Researcher: The target is the TipAS antibiotic-recognition domain-containing protein from Eubacteriales.

Its sequence is: MSDTEKFEAFKHKIVWENEARYGAEVRAKYGDGQADAANAAVLAMTEADYERFEALKDEVQRALEDAVRAGDDPKGPPGERIVRLHKTWLGMTWRDYTAQAHRALAAGYTADERFTAYYDRKLAGCAQFLCDAVQYWAR

The starting minibinder is: MTEEEEEEELEALKSLLESLFKFAEALAETGGDSSLLSAIYAMIIFIKFMIQTLEERIERRRRRRR

In silico complex, binder last:
Amino acid sequence: MSDTEKFEAFKHKIVWENEARYGAEVRAKYGDGQADAANAAVLAMTEADYERFEALKDEVQRALEDAVRAGDDPKGPPGERIVRLHKTWLGMTWRDYTAQAHRALAAGYTADERFTAYYDRKLAGCAQFLCDAVQYWAR
Amino acid sequence: MTEEEEEEELEALKSLLESLFKFAEALAETGGDSSLLSAIYAMIIFIKFMIQTLEERIERRRRRRR
């Protein structure tokens, strides 16, 4: 089986397992349309899209670490760049982006200790920087 | 990537996954942006993909070294 065929098979397996574990709750709370849209977005992504998704995730993290290490202002150009990258990353799965929803999500980065732990895993202050940058630059 | 680095990344991804589920639950309970909710569920699936891929790589390495 080629690497592409292995990727497609694995992607379908993961979607099926996620549906089995969480699909009933999602469908009960928001209806079938939301679950179907999420599954469709995942199934439509190619291996190249997945690699880009990972690369953008890593680039945001590196940019955060660089900015925090440098003592940069989240309201300055480094913050603007980080929010552009973060928005692009979110946009790979998010069709009807709004700045208000983006700011609501980012508020979770400092309010939820597990979100904070994720962004701060290599350098403390990254979650706060990202939140402050999103609150300012998301428009 | 060393085995130690892979294990650290695995824990980070699990933390992110749990925070995404918690955020999605809160968003659903408050009747928040349904487009964001759908995007978060899609991200959860991708993070689970990363976790499973990394777990398989770590397990394969451990078998060879034992």

Modeller: All the structures and binding effects we discuss are computed predictions, not measurements.

Researcher: Is L37F/Y41P expected to increase the binder's affinity for the target?

Modeller: No, a large decrease is expected, so the starting design remains the reference, our best so far. In its second helix, L37 rests on target Y30, and Y41 on target V26 and A38. The mutant has no reliable bound structure. Proline may disrupt the helix, though the bulkier F37 could also contribute.

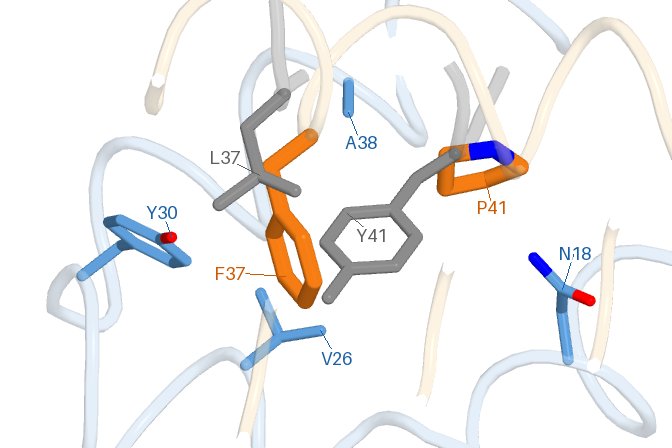
L37F/Y41P near target N18, V26, Y30 and A38, with old side chains gray, new ones orange and target residues blue. Dashes in these pictures mark polar contacts in a single prediction; only those that persist from model to model count as bonds in the text.

Researcher: Is F21W/T53V an upgrade or a downgrade?

Modeller: Neither; it is predicted to be a sideways move. In the first helix, W21 keeps target Y22 and also reaches V26. In the second, V53 sits more closely against target F10, but binder F46 loses target T93.

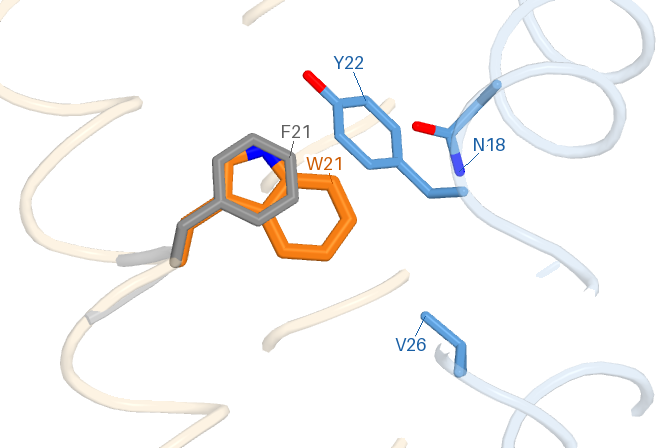
F21W beside target N18, Y22 and V26.

Researcher: Is L16S/I40V an improvement over the reference?

Modeller: No, it is a large predicted step backward, with no dependable placement on the target. Binder L16 normally lies against target F115 and Y118, while I40 only grazes target L105. A small, polar serine probably suits those aromatic rings poorly.

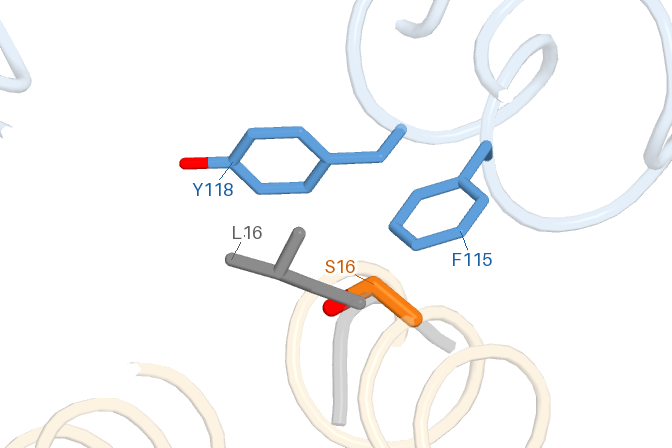
L16S beside target F115 and Y118.

Researcher: True or false: A39V/Q52E binds less tightly than the reference.

Modeller: True, as modelled. In the second helix, V39 keeps target W94 but loses alanine's packing and backbone hydrogen bond with target T93. Binder E52 retains target F10 and I14 and forms a salt bridge with K13, but nearby target E17 may repel it. Either edit could be responsible.

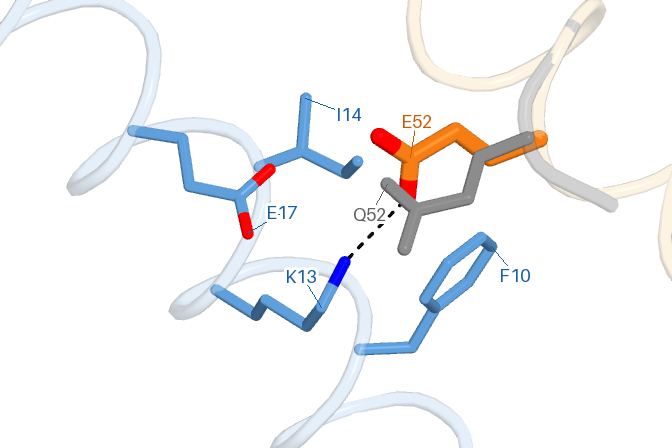
Q52E among target F10, K13, I14 and E17.

Researcher: Would leaving A28I/F46M off the panel mean missing a better binder?

Modeller: Yes, predicted binding is far better, and this mutant becomes the reference. Late in the first helix, I28 trades alanine's contacts with target Y30 for packing against Y22, E25 and V26 and a backbone hydrogen bond to K29. Binder M46 meets the same target residues as phenylalanine: V42, M45, Y50, F53 and T93. Isoleucine's added surface and methionine's flexibility may both help, but their effects can't be separated.

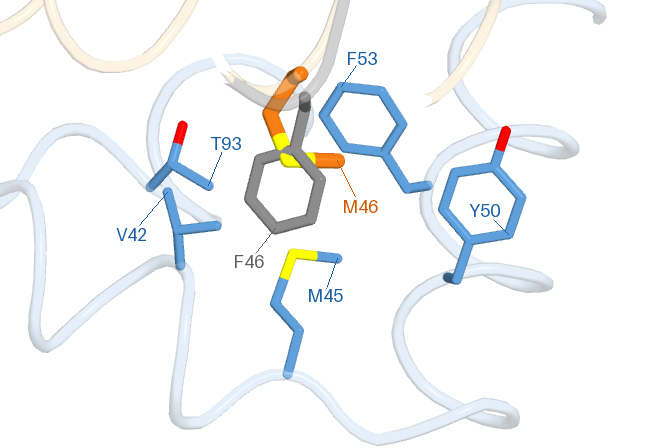
F46M among target V42, M45, Y50, F53 and T93.

Researcher: If the binder carried S34P/E56D, would binding get stronger?

Modeller: No, it is expected to stay about the same. Binder P34 keeps serine's contact with target Y30 at the start of the second helix, where proline is often tolerated. Binder D56, like glutamate, pairs with target K6 and touches F10.

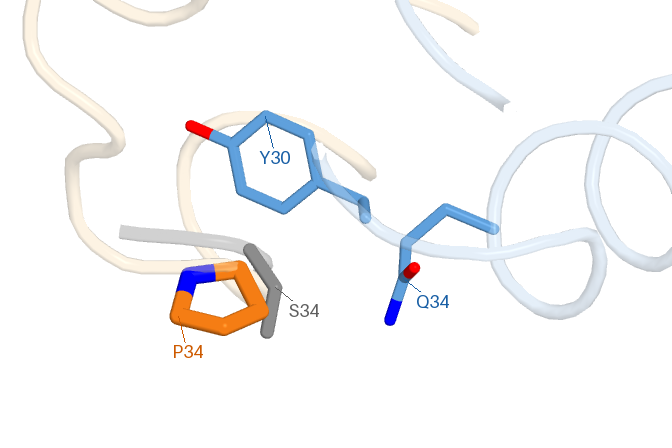
S34P beside target Y30 and Q34.

Researcher: Is G31K/S38E expected to increase affinity?

Modeller: Yes, an increase is expected, and both edits join the reference. In the binder's loop, K31 leans on target Y30, which glycine hardly reaches. Binder E38 replaces serine's hydrogen bond to target D96 with bonds to the backbone of R95 and D96, and lies against Q34 and W94. Backbone amides suit a carboxylate, which may offset the like charge of target D96.

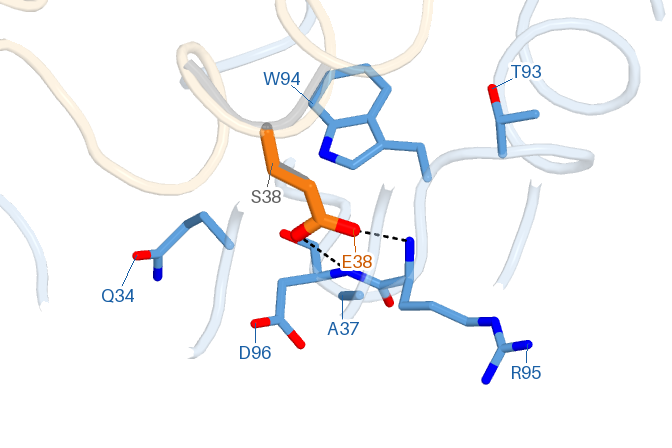
S38E among target Q34, W94, R95 and D96.

Researcher: For binding, is L16M/Y41T an upgrade or a downgrade?

Modeller: A predicted downgrade. Binder M16 keeps target F115 and Y118. In the reference, Y41 hydrogen-bonds to target E19 and covers V26, A35 and A38, whereas T41 only brushes A38. Losing tyrosine's reach seems the likelier cause.

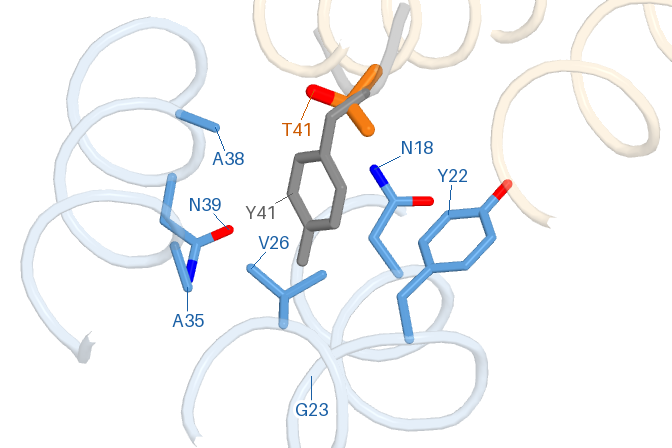
Y41T near target V26, A35 and A38.

Researcher: Does G32P/M46F improve on the reference?

Modeller: No, predicted binding falls sharply, and no trustworthy complex emerges. In the reference, the backbone of loop residue G32 hydrogen-bonds to target Y30, and proline may distort that turn. Restoring binder F46 could cost something too, although the starting design accommodates it.

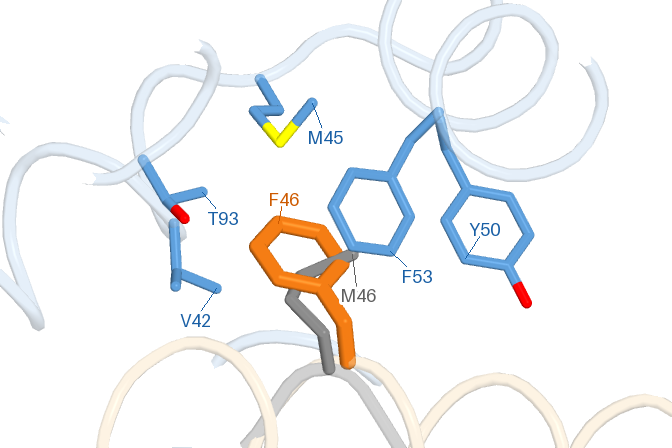
M46F among target V42, M45, Y50, F53 and T93.

Researcher: True or false: S19A/T53M binds less tightly than the reference.

Modeller: False; it is predicted to bind more tightly and becomes the reference. Binder A19 exchanges serine's hydrogen bond to target D112 for packing against R114 and F115. Binder T53 scarcely meets target Y50, while M53 reaches F7, F10 and Y50. A long, flexible side chain plausibly suits that aromatic cluster, though either edit may supply the gain.

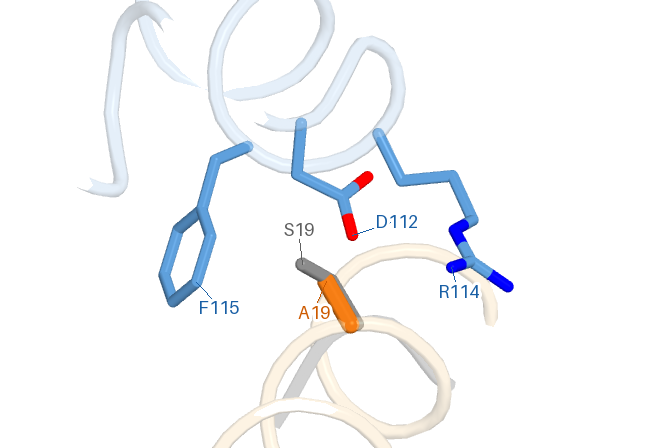
S19A beside target D112, R114 and F115.

Researcher: With this reference, would skipping S34P/E56D mean missing a better binder?

Modeller: No, computed binding is again about the same. Binder P34 preserves the contacts with target Y30 and Q34, and D56 those with target K6 and F10.

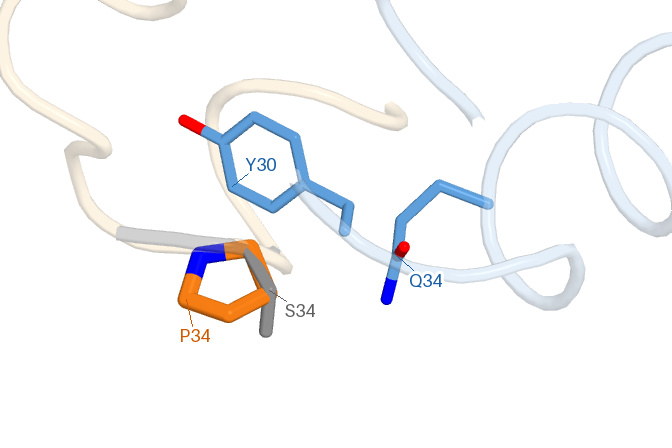
S34P next to target Y30 and Q34.

Researcher: If the binder carried A39L/E56D, would it bind more strongly?

Modeller: No, the prediction is roughly level. Binder L39 keeps target W94 and adds L90 and L105, while D56 holds the salt bridge to target K6. Binder S35 loses its hydrogen bond to the backbone of target T98. Leucine apparently fits, without a net benefit.

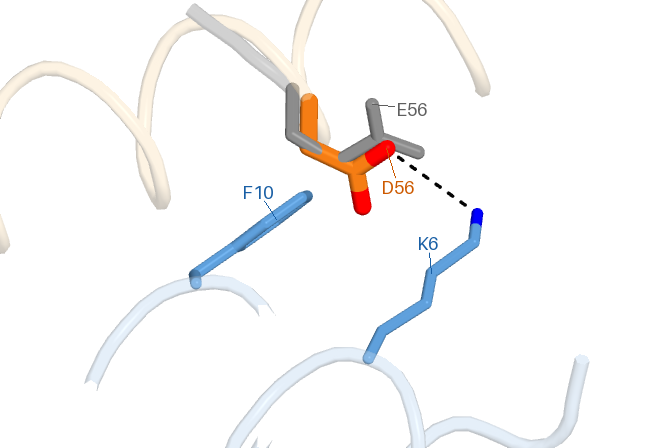
E56D beside target K6 and F10.

Researcher: Is L16F/F49L expected to raise affinity?

Modeller: No, little change is expected. Binder F16 adds target Y119 to F115 and Y118. Binder L49 keeps target F7, F10, K11 and Y50 and adds I14. Both sites seem to accept different hydrophobic shapes.

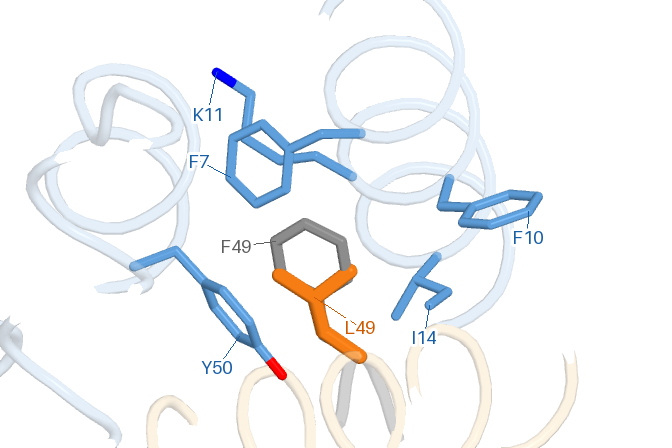
F49L among target F7, F10, K11, I14 and Y50.

Researcher: Is Y41F/E56P an upgrade or a downgrade?

Modeller: A large downgrade, by prediction. Lacking the hydroxyl, binder F41 loses the hydrogen bond to target E19 and touches Y22 and V26, leaving A35 and A38. Binder P56 gives up target K6 and F10 and may bend the second helix. Both edits could hurt.

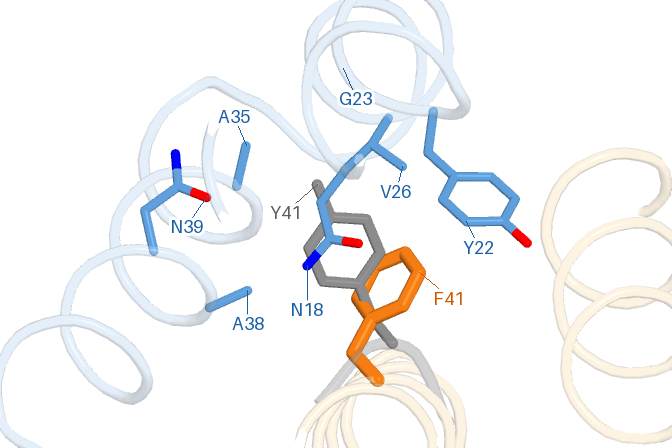
Y41F near target Y22, V26, A35 and A38.

Researcher: Is F21Q/S35K an improvement over the reference?

Modeller: No, it is modelled as on par. Binder Q21 largely loses phenylalanine's contact with target Y22. Binder K35 keeps a backbone hydrogen bond to target W94 but swaps serine's other hydrogen bonds for packing against D96 and T98. New contacts elsewhere, including binder I44 with target Y22, may compensate.

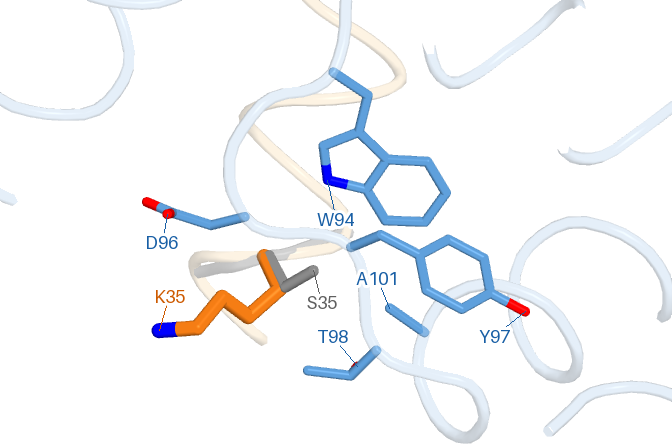
S35K near target W94, D96 and T98.

Researcher: True or false: S34L/A42P binds less tightly than the reference.

Modeller: False; predicted binding is roughly equal. Binder L34 still meets target Y30 and Q34, and P42 still meets target A38 and T93. The contacts don't explain why a mid-helix proline is tolerated here. Binder Y41 also loses its hydrogen bond to target E19, suggesting that bond is not essential.

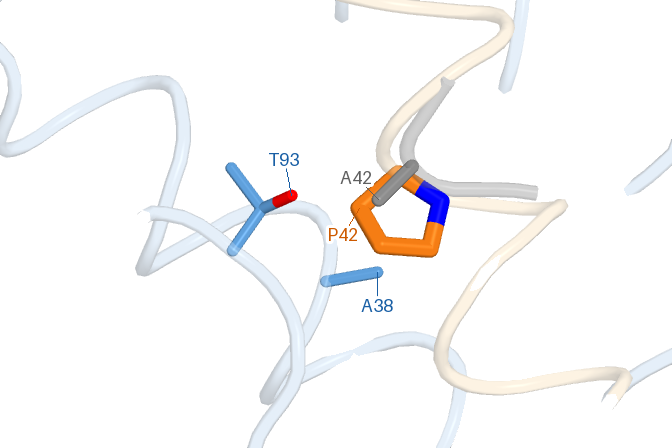
A42P beside target A38 and T93.

Researcher: Would dropping L16V/S34N mean missing a better binder?

Modeller: No, it is expected to bind about the same. Binder V16 retains target F115 and Y118, and N34 retains target Y30 and Q34. Even a smaller hydrophobic side chain seems sufficient at position 16.

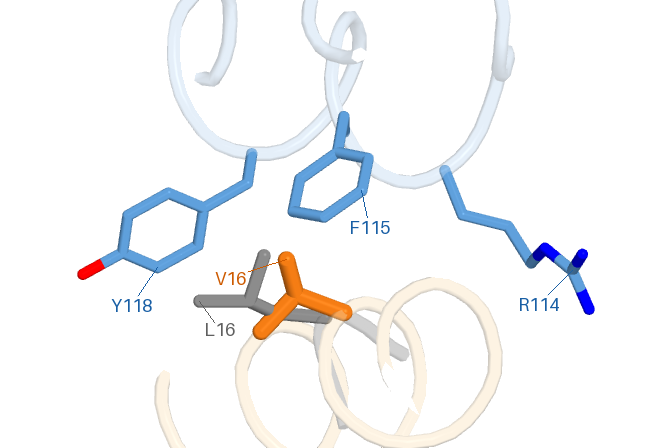
L16V beside target R114, F115 and Y118.

Researcher: Which design is best overall?

Modeller: The one carrying A28I/F46M, G31K/S38E and S19A/T53M. It is predicted to bind far better than the start, with a confidently modelled interface.

Its sequence is: MTEEEEEEELEALKSLLEALFKFAEALIETKGDSSLLEAIYAMIIMIKFMIQMLEERIERRRRRRR

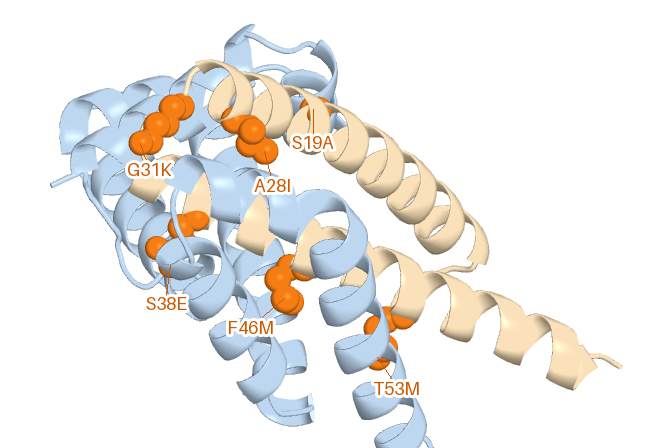
The final complex, with the target pale blue, the binder pale orange and side chains that differ from the start as orange spheres.

Researcher: What does this target want from a binder?

Modeller: The predictions favor two helices with a broad hydrophobic face, although paired edits make each position's preference an inference. On the first helix, they favor nonpolar residues at 16 and 19, around target F115, and isoleucine at 28 against target E25 and V26. On the second, they favor methionines at 46 and 53, with phenylalanine or leucine at 49, facing the target's aromatic F7, F10, Y50 and F53.

Among the binder's more polar residues, they favor tyrosine at 41, lysine at 31 over target Y30, glutamate at 38 against the backbone of target R95 and D96, and either acidic residue at 56 near target K6. Binder position 34 is permissive.

The predictions argue against serine at binder position 16, proline at 32 or 56, and replacing Y41, since every mutant without it fares worse. Extra contacts alone, as in the mutants with binder W21 or L39, need not improve predicted binding.